# Designing a nanobody against dephospho-CoA kinase

The target is dephospho-CoA kinase from Flammeovirgaceae, possibly a single domain of it.

Target sequence: MQVGITGGIGAGKSFICRVFKVLGTPIYNADASAKMLMTEDLEIINEIKKVFGEEAYLENGKLNRAYLANQIFNDQKKLTAINEIVHPRVATHYENWAQIQLRKHPYVVKEAALMFSNGNYKKMDKVIVVDAPIEKRIQRVVARDHRSPKQIEDIIEKQKKEEDLFGLADYRLNNDDSTLLIPQIIELHKTFSVGEKESELI

Starting nanobody, numbered sequentially along the chain: QVQLVESGGGLVRTGGSLRLSCAASGSIFSRYQFKWYRQAPGLQREWIATIEPGRPNWYASSVEGRFTGSRENEETVYLYLNNLEPEDTAVYYCEVRRYGGLKSYWGQGTQVTVSS

All structures and effects on binding described here are computed predictions, presumably reasonable guesses, and none has been measured.

## The CDR3 and CDR2 loops

Is the variant that changes the binder's Gly101 to Asn a weaker or stronger partner for the target?

Far weaker, the prediction suggests, so the starting design stays. Gly101, in CDR3, hydrogen bonds through its backbone to the target's Tyr171. With Asn there, the nanobody cannot be placed reliably on the target. Asn has the same backbone groups to offer, so the original contact does not explain the drop.

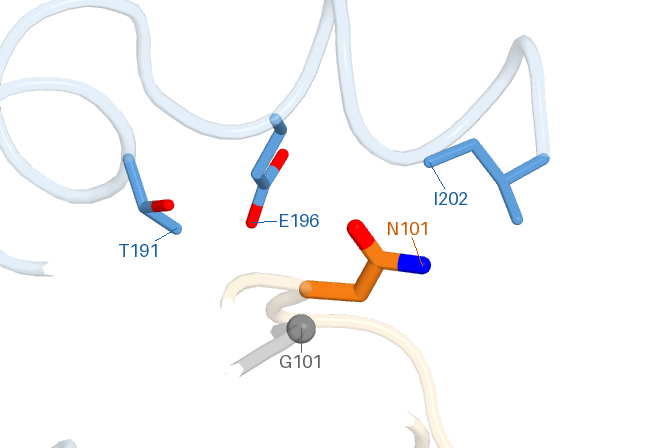
Gly101 to Asn, with the old residue in gray, the new one in orange and the target's Thr191, Glu196 and Ile202 in blue. Dashes in these pictures mark polar contacts in a single prediction; a bond that most other predictions lack is treated as absent in the text.

Is it correct to say that the Glu52 to Lys variant outperforms the starting design?

No, it is predicted to underperform badly and is set aside. Glu52, in CDR2, lies against the target's Arg172 and forms a salt bridge with it. Lys reverses the charge, and no dependable binding arrangement emerges. The likely cause is that an attraction to Arg172 becomes a repulsion.

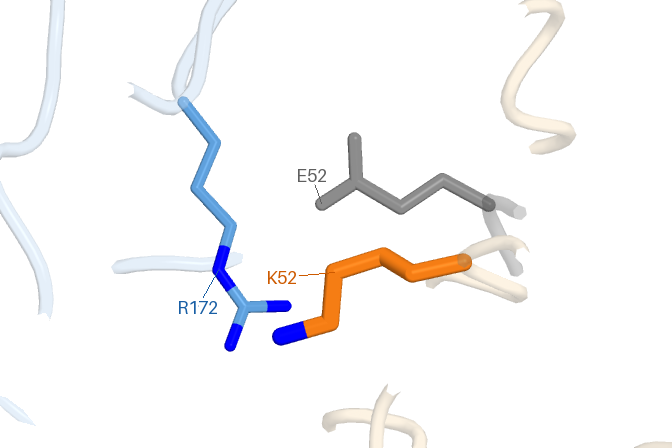
The binder's Glu52 to Lys substitution beside the target's Arg172.

Is binding lost on changing Gly101 to His?

No, predicted binding improves, and this becomes the best design so far. His101 keeps the backbone hydrogen bond to the target's Tyr171. Elsewhere, the binder's Gln33 gains a hydrogen bond to the target backbone at Ala169, and its Arg97 settles against Tyr171, while its Lys103 loses a backbone hydrogen bond to the target's Glu196. The benefit may come from these surrounding adjustments. Position 101 evidently need not be glycine, though the contacts do not reveal why His suits it and Asn does not.

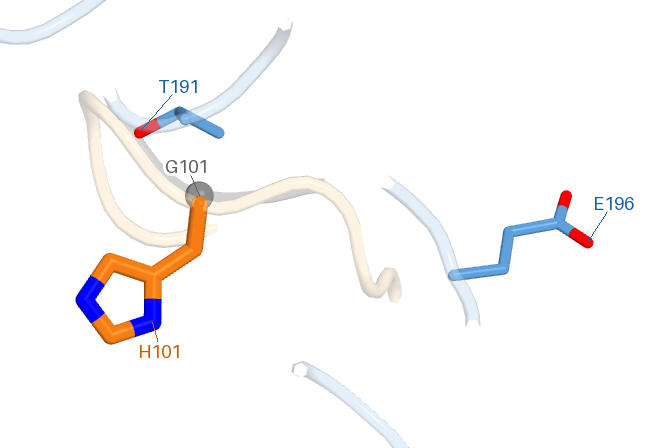
The binder's Gly101 to His substitution, shown with the target's Thr191 and Glu196.

How does the Arg97 to Tyr variant stack up against the best design so far, which now carries His101?

Far behind it in predicted binding, so Arg97 stays. This CDR3 residue rests against the target's Asp170 and Tyr171 and forms a salt bridge with Asp170, despite the like charge of the target's Lys126 nearby. The Tyr variant has no trustworthy placement. A rigid, neutral ring probably cannot replace the flexible reach and positive charge of Arg.

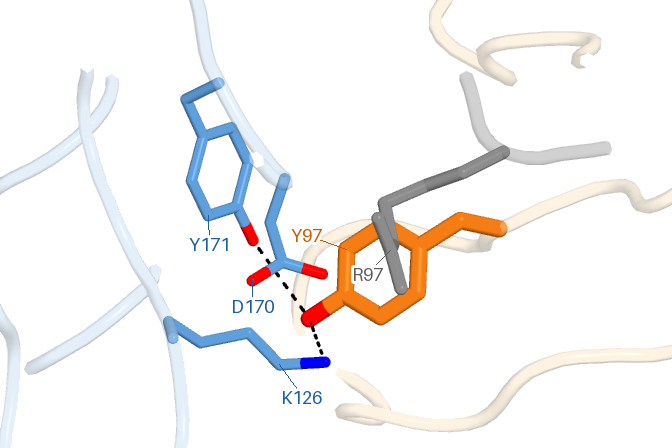
The binder's Arg97 to Tyr substitution near the target's Lys126, Asp170 and Tyr171.

## The CDR1 and CDR2 side of the interface

With Lys35 changed to Arg, is binding to the target tightened or loosened?

Greatly loosened, by the look of the prediction, and the substitution is dropped. Lys35, in CDR1, donates hydrogen bonds to the target backbone at Leu168 and Ala169. Arg keeps the charge, yet the modelled complex becomes uncertain. The compact ammonium tip of Lys may fit between these backbone oxygens in a way that the broad, flat end of Arg cannot.

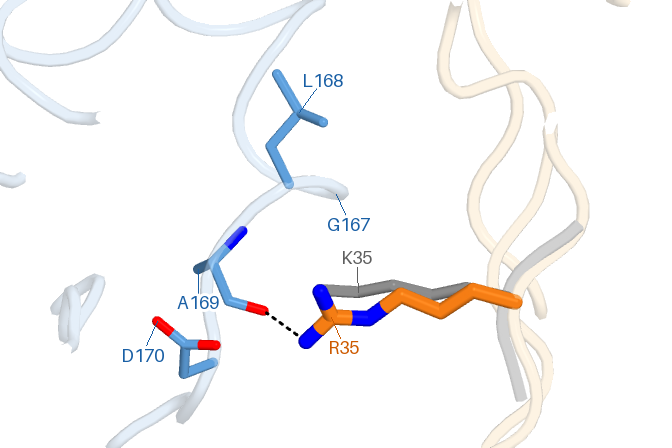
The binder's Lys35 to Arg substitution beside the target's Gly167, Leu168, Ala169 and Asp170.

Is the Trp58 to Ser variant a weaker or stronger partner for the target?

Much weaker, as modelled, so Trp58 is retained. Its large ring system, in CDR2, covers the target's Phe166, Gly167 and Arg172. With Ser, the nanobody finds no convincing position. A small polar side chain presumably leaves most of that surface uncovered.

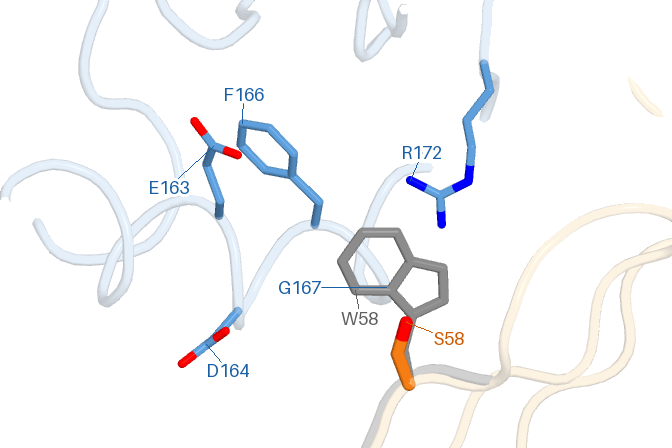
The Trp58 to Ser variant laid onto the earlier design's pose, with the target's Phe166, Gly167 and Arg172.

Is it correct to say that the Glu52 to Arg variant outperforms the best design so far?

No, its computed binding is far poorer, and Glu52 stays. The substitution removes the acidic partner of the target's Arg172 and leaves the binding arrangement unresolved. Arg and Lys fare alike here, which supports the inference that a positive charge at position 52 is unwelcome opposite Arg172.

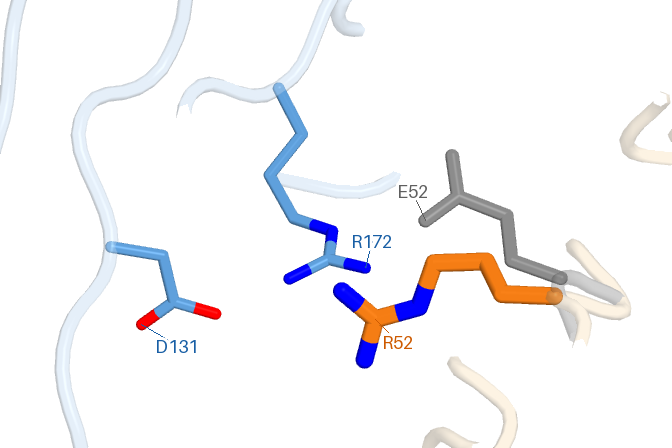
The binder's Glu52 to Arg substitution with the target's Asp131 and Arg172.

Is binding lost on changing Thr50 to Gln?

Yes, predicted binding declines sharply, and the variant is discarded. Thr50, in CDR2, sits against the target's Gly167 and hydrogen bonds to its backbone. Gln can also form hydrogen bonds, but it yields no reliable complex. Glycine lets a partner come very close to the backbone, so the longer Gln may simply lack room.

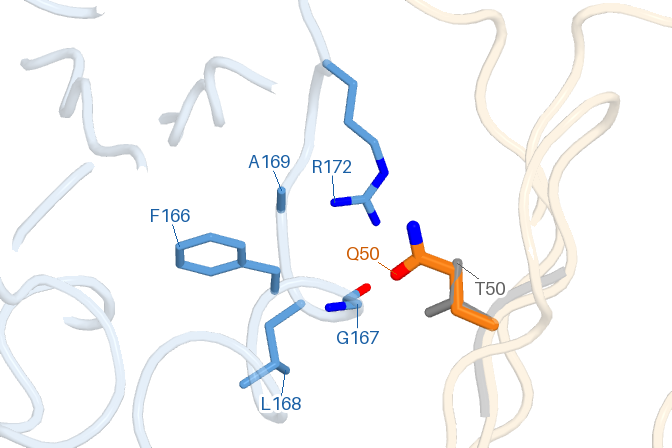
The Thr50 to Gln variant laid onto the earlier design's pose, with the target's Phe166, Gly167 and Leu168.

How does the Arg55 to Gln variant stack up against the best design so far?

Behind it in predicted binding, so Arg55 is kept. This CDR2 residue forms a salt bridge with the target's Asp131 and lies along the target's Arg172, even though both arginines are positive. Gln only grazes the target's Asp131, Arg172 and Asn174. Losing the salt bridge and close packing seems to cost more than relieving the repulsion saves.

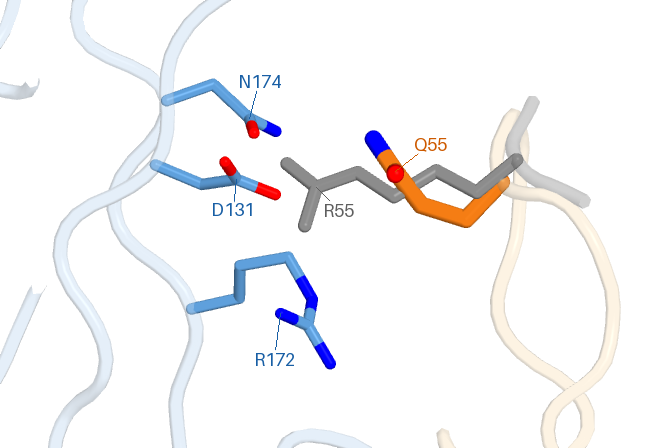
The binder's Arg55 to Gln substitution near the target's Asp131, Arg172 and Asn174.

## Packing around CDR3 and CDR2

With Leu102 changed to Val, is binding to the target tightened or loosened?

Loosened a great deal, according to the prediction, so Leu102 remains. This CDR3 side chain nestles among the target's Met1, Lys126, Thr191, Phe192 and Gly195, and its backbone hydrogen bonds to Lys126. Val is also hydrophobic, but it leaves the nanobody's placement in doubt. Being shorter and branched next to the backbone, it probably cannot fill the same space.

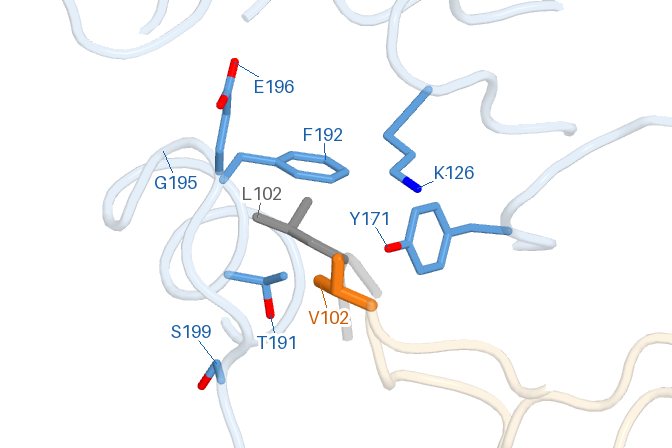
The binder's Leu102 to Val substitution among the target's Lys126, Thr191, Phe192 and Gly195.

Is the Tyr99 to Leu variant a weaker or stronger partner for the target?

Stronger, it appears from the prediction, and Leu99 joins His101 in the best design so far. Tyr99, in CDR3, leans on the target's Tyr171, whereas Leu makes no lasting contact with the target. Meanwhile, the binder's Lys35 gains a salt bridge with the target's Asp170. The benefit therefore looks indirect: removing the ring may let other parts of the interface settle more favorably.

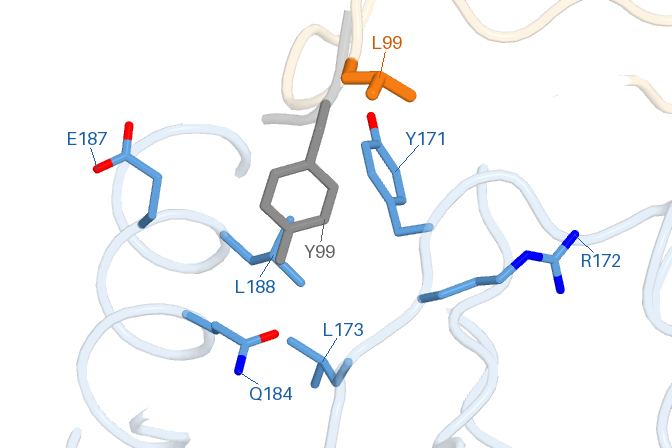
The binder's Tyr99 to Leu substitution with the target's Tyr171, Leu173, Gln184 and Leu188.

Is it correct to say that the Trp58 to Tyr variant outperforms the best design so far?

No, it is predicted to underperform by a wide margin and is not carried forward. Like Trp, Tyr lies against the target's Phe166, Gly167 and Arg172. The binder's Gln33 gains a hydrogen bond to the backbone of the target's Asp170, while the binder's Arg97 loses its packing against that residue. These modest shifts do not account for so large a drop. Together with the Ser variant, the result suggests that the full size and shape of Trp matter.

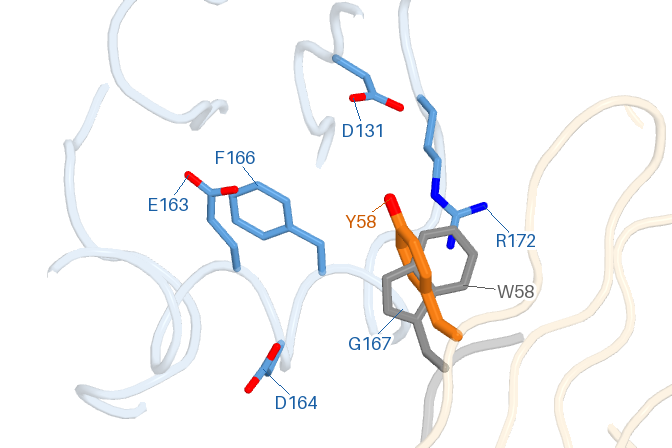
The binder's Trp58 to Tyr substitution beside the target's Phe166, Gly167 and Arg172.

Is binding lost on changing Arg97 to His?

Yes, modelled binding declines, and Arg97 again stays. In the best design so far, Arg97 contacts the target's Asp170 and Tyr171 and hydrogen bonds to the Asp170 backbone. His touches Tyr171 and hydrogen bonds to it, but no longer engages Asp170. The binder also loses its Gln33 hydrogen bond to the target's Ala169 and its Lys35 salt bridge with Asp170. As with Tyr, a largely neutral ring seems a poor substitute for a long, positive side chain.

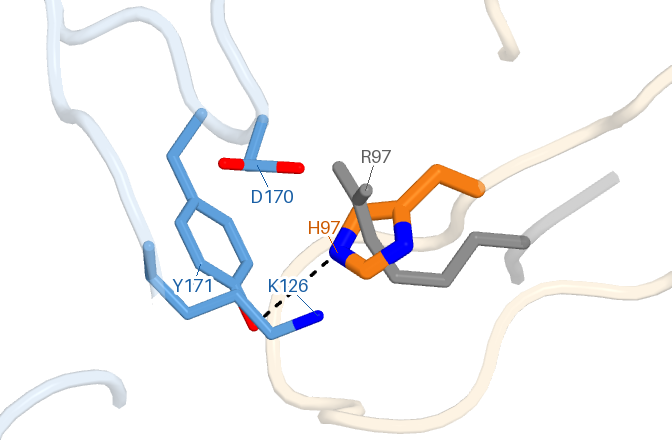
The binder's Arg97 to His substitution near the target's Lys126, Asp170 and Tyr171.

## CDR3 and the target's C-terminal region

How does the Gly100 to Phe variant stack up against the best design so far?

Ahead of it in predicted binding, so Phe100 is carried forward with Leu99 and His101. Gly100 offers only a backbone hydrogen bond to the target's Thr191. Phe keeps that bond and lays its ring on Gln184, Glu187 and Leu188 of a target helix. Two hydrogen bonds disappear, from the binder's Arg55 to the target's Asn174 and from the binder's Arg97 to the target backbone at Asp170. Covering Leu188 and the nonpolar stems of its neighbors probably outweighs those losses.

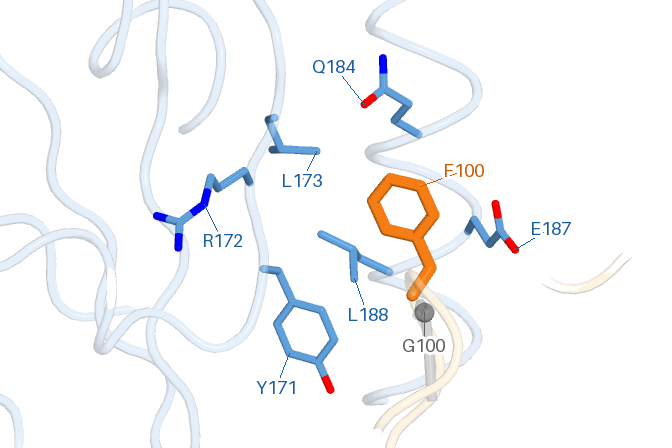
The binder's Gly100 to Phe substitution with the target's Tyr171, Gln184, Glu187 and Leu188.

With Leu102 changed to Pro, is binding to the target tightened or loosened?

Severely loosened, as far as the prediction can tell, and Leu102 is kept. Leu fits against the target's Met1, Lys126, Thr191 and Phe192, while the Pro variant gives no well-defined complex. Pro restricts the backbone and, like Val, lacks the reach of Leu. Both results point to a need for a hydrophobic side chain long enough to occupy this patch.

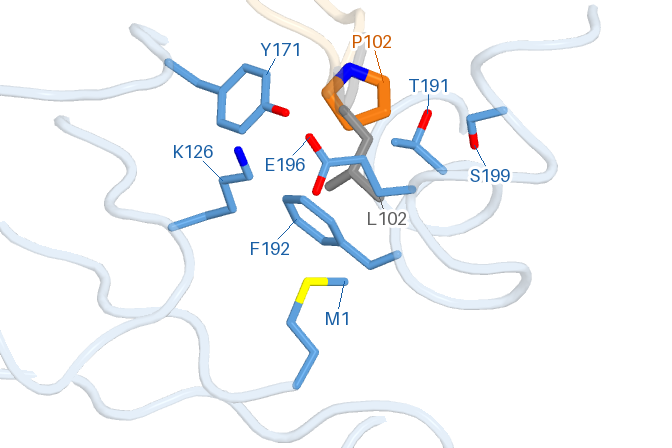
The binder's Leu102 to Pro substitution among the target's Met1, Lys126, Thr191 and Phe192.

Is the Lys103 to Arg variant a weaker or stronger partner for the target?

Apparently neither: predicted binding is about level, and Lys103 stays. In the best design so far, this CDR3 residue has no persistent contact with the target. Arg rests against the target's Glu196 and hydrogen bonds to it through its own backbone. Those contacts bring no clear benefit, perhaps because they lie at the edge of the interface, where water competes for polar groups.

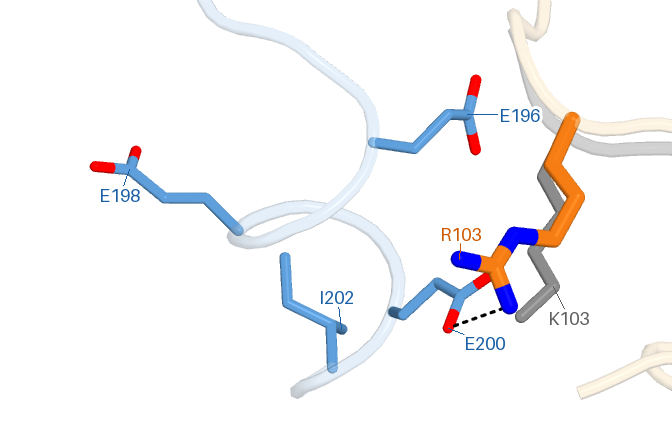
The binder's Lys103 to Arg substitution with the target's Glu196, Glu198, Glu200 and Ile202.

## The interface as a whole

The best design overall combines Tyr99 to Leu, Gly100 to Phe and Gly101 to His, all in CDR3. It is predicted to bind far better than the starting nanobody, and its interface is modelled with confidence.

Final sequence: QVQLVESGGGLVRTGGSLRLSCAASGSIFSRYQFKWYRQAPGLQREWIATIEPGRPNWYASSVEGRFTGSRENEETVYLYLNNLEPEDTAVYYCEVRRLFHLKSYWGQGTQVTVSS

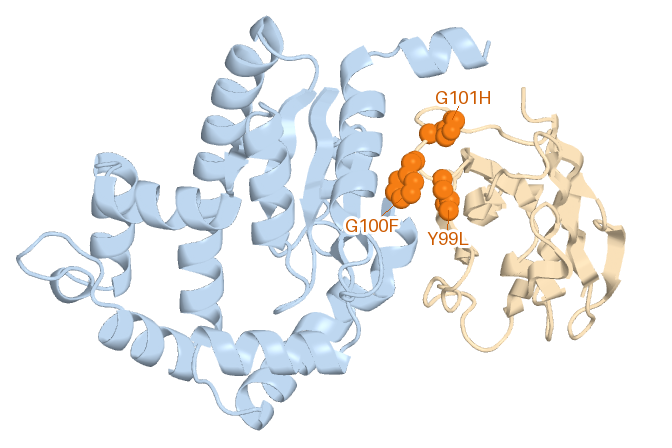
The final complex, with the target in pale blue, the binder in pale orange and the substituted side chains Leu99, Phe100 and His101 as orange spheres.

What does this target want from a binder?

The predictions favor a close match to the target stretch from Phe166 to Arg172. On the binder, that means broad, aromatic Trp58 over Phe166 and Gly167, short, polar Thr50 against Gly167, and Lys35 reaching Asp170 and the backbone of Leu168 and Ala169. They also favor complementary charges, with the binder's Glu52, Arg55 and Arg97 paired with the target's Arg172, Asp131 and Asp170, respectively. The binder's Gln33 and Trp47 contact the same stretch, though no variant tests them.

In CDR3, the predictions favor Phe100 on the target helix around Leu188 and Leu102 in the patch by the target's Phe192. His101 and Leu99 are preferred too, probably for indirect reasons, while position 103 accepts either Lys or Arg.

They disfavor a positive charge at binder position 52, the longer Gln at 50, smaller side chains at 58 or 102, Asn at 101, and giving up Arg at 55 or 97. Even substitutions that look conservative, such as Lys35 to Arg, Trp58 to Tyr and Leu102 to Val, carry large predicted costs, so these positions appear to need a particular shape as well as a particular chemistry.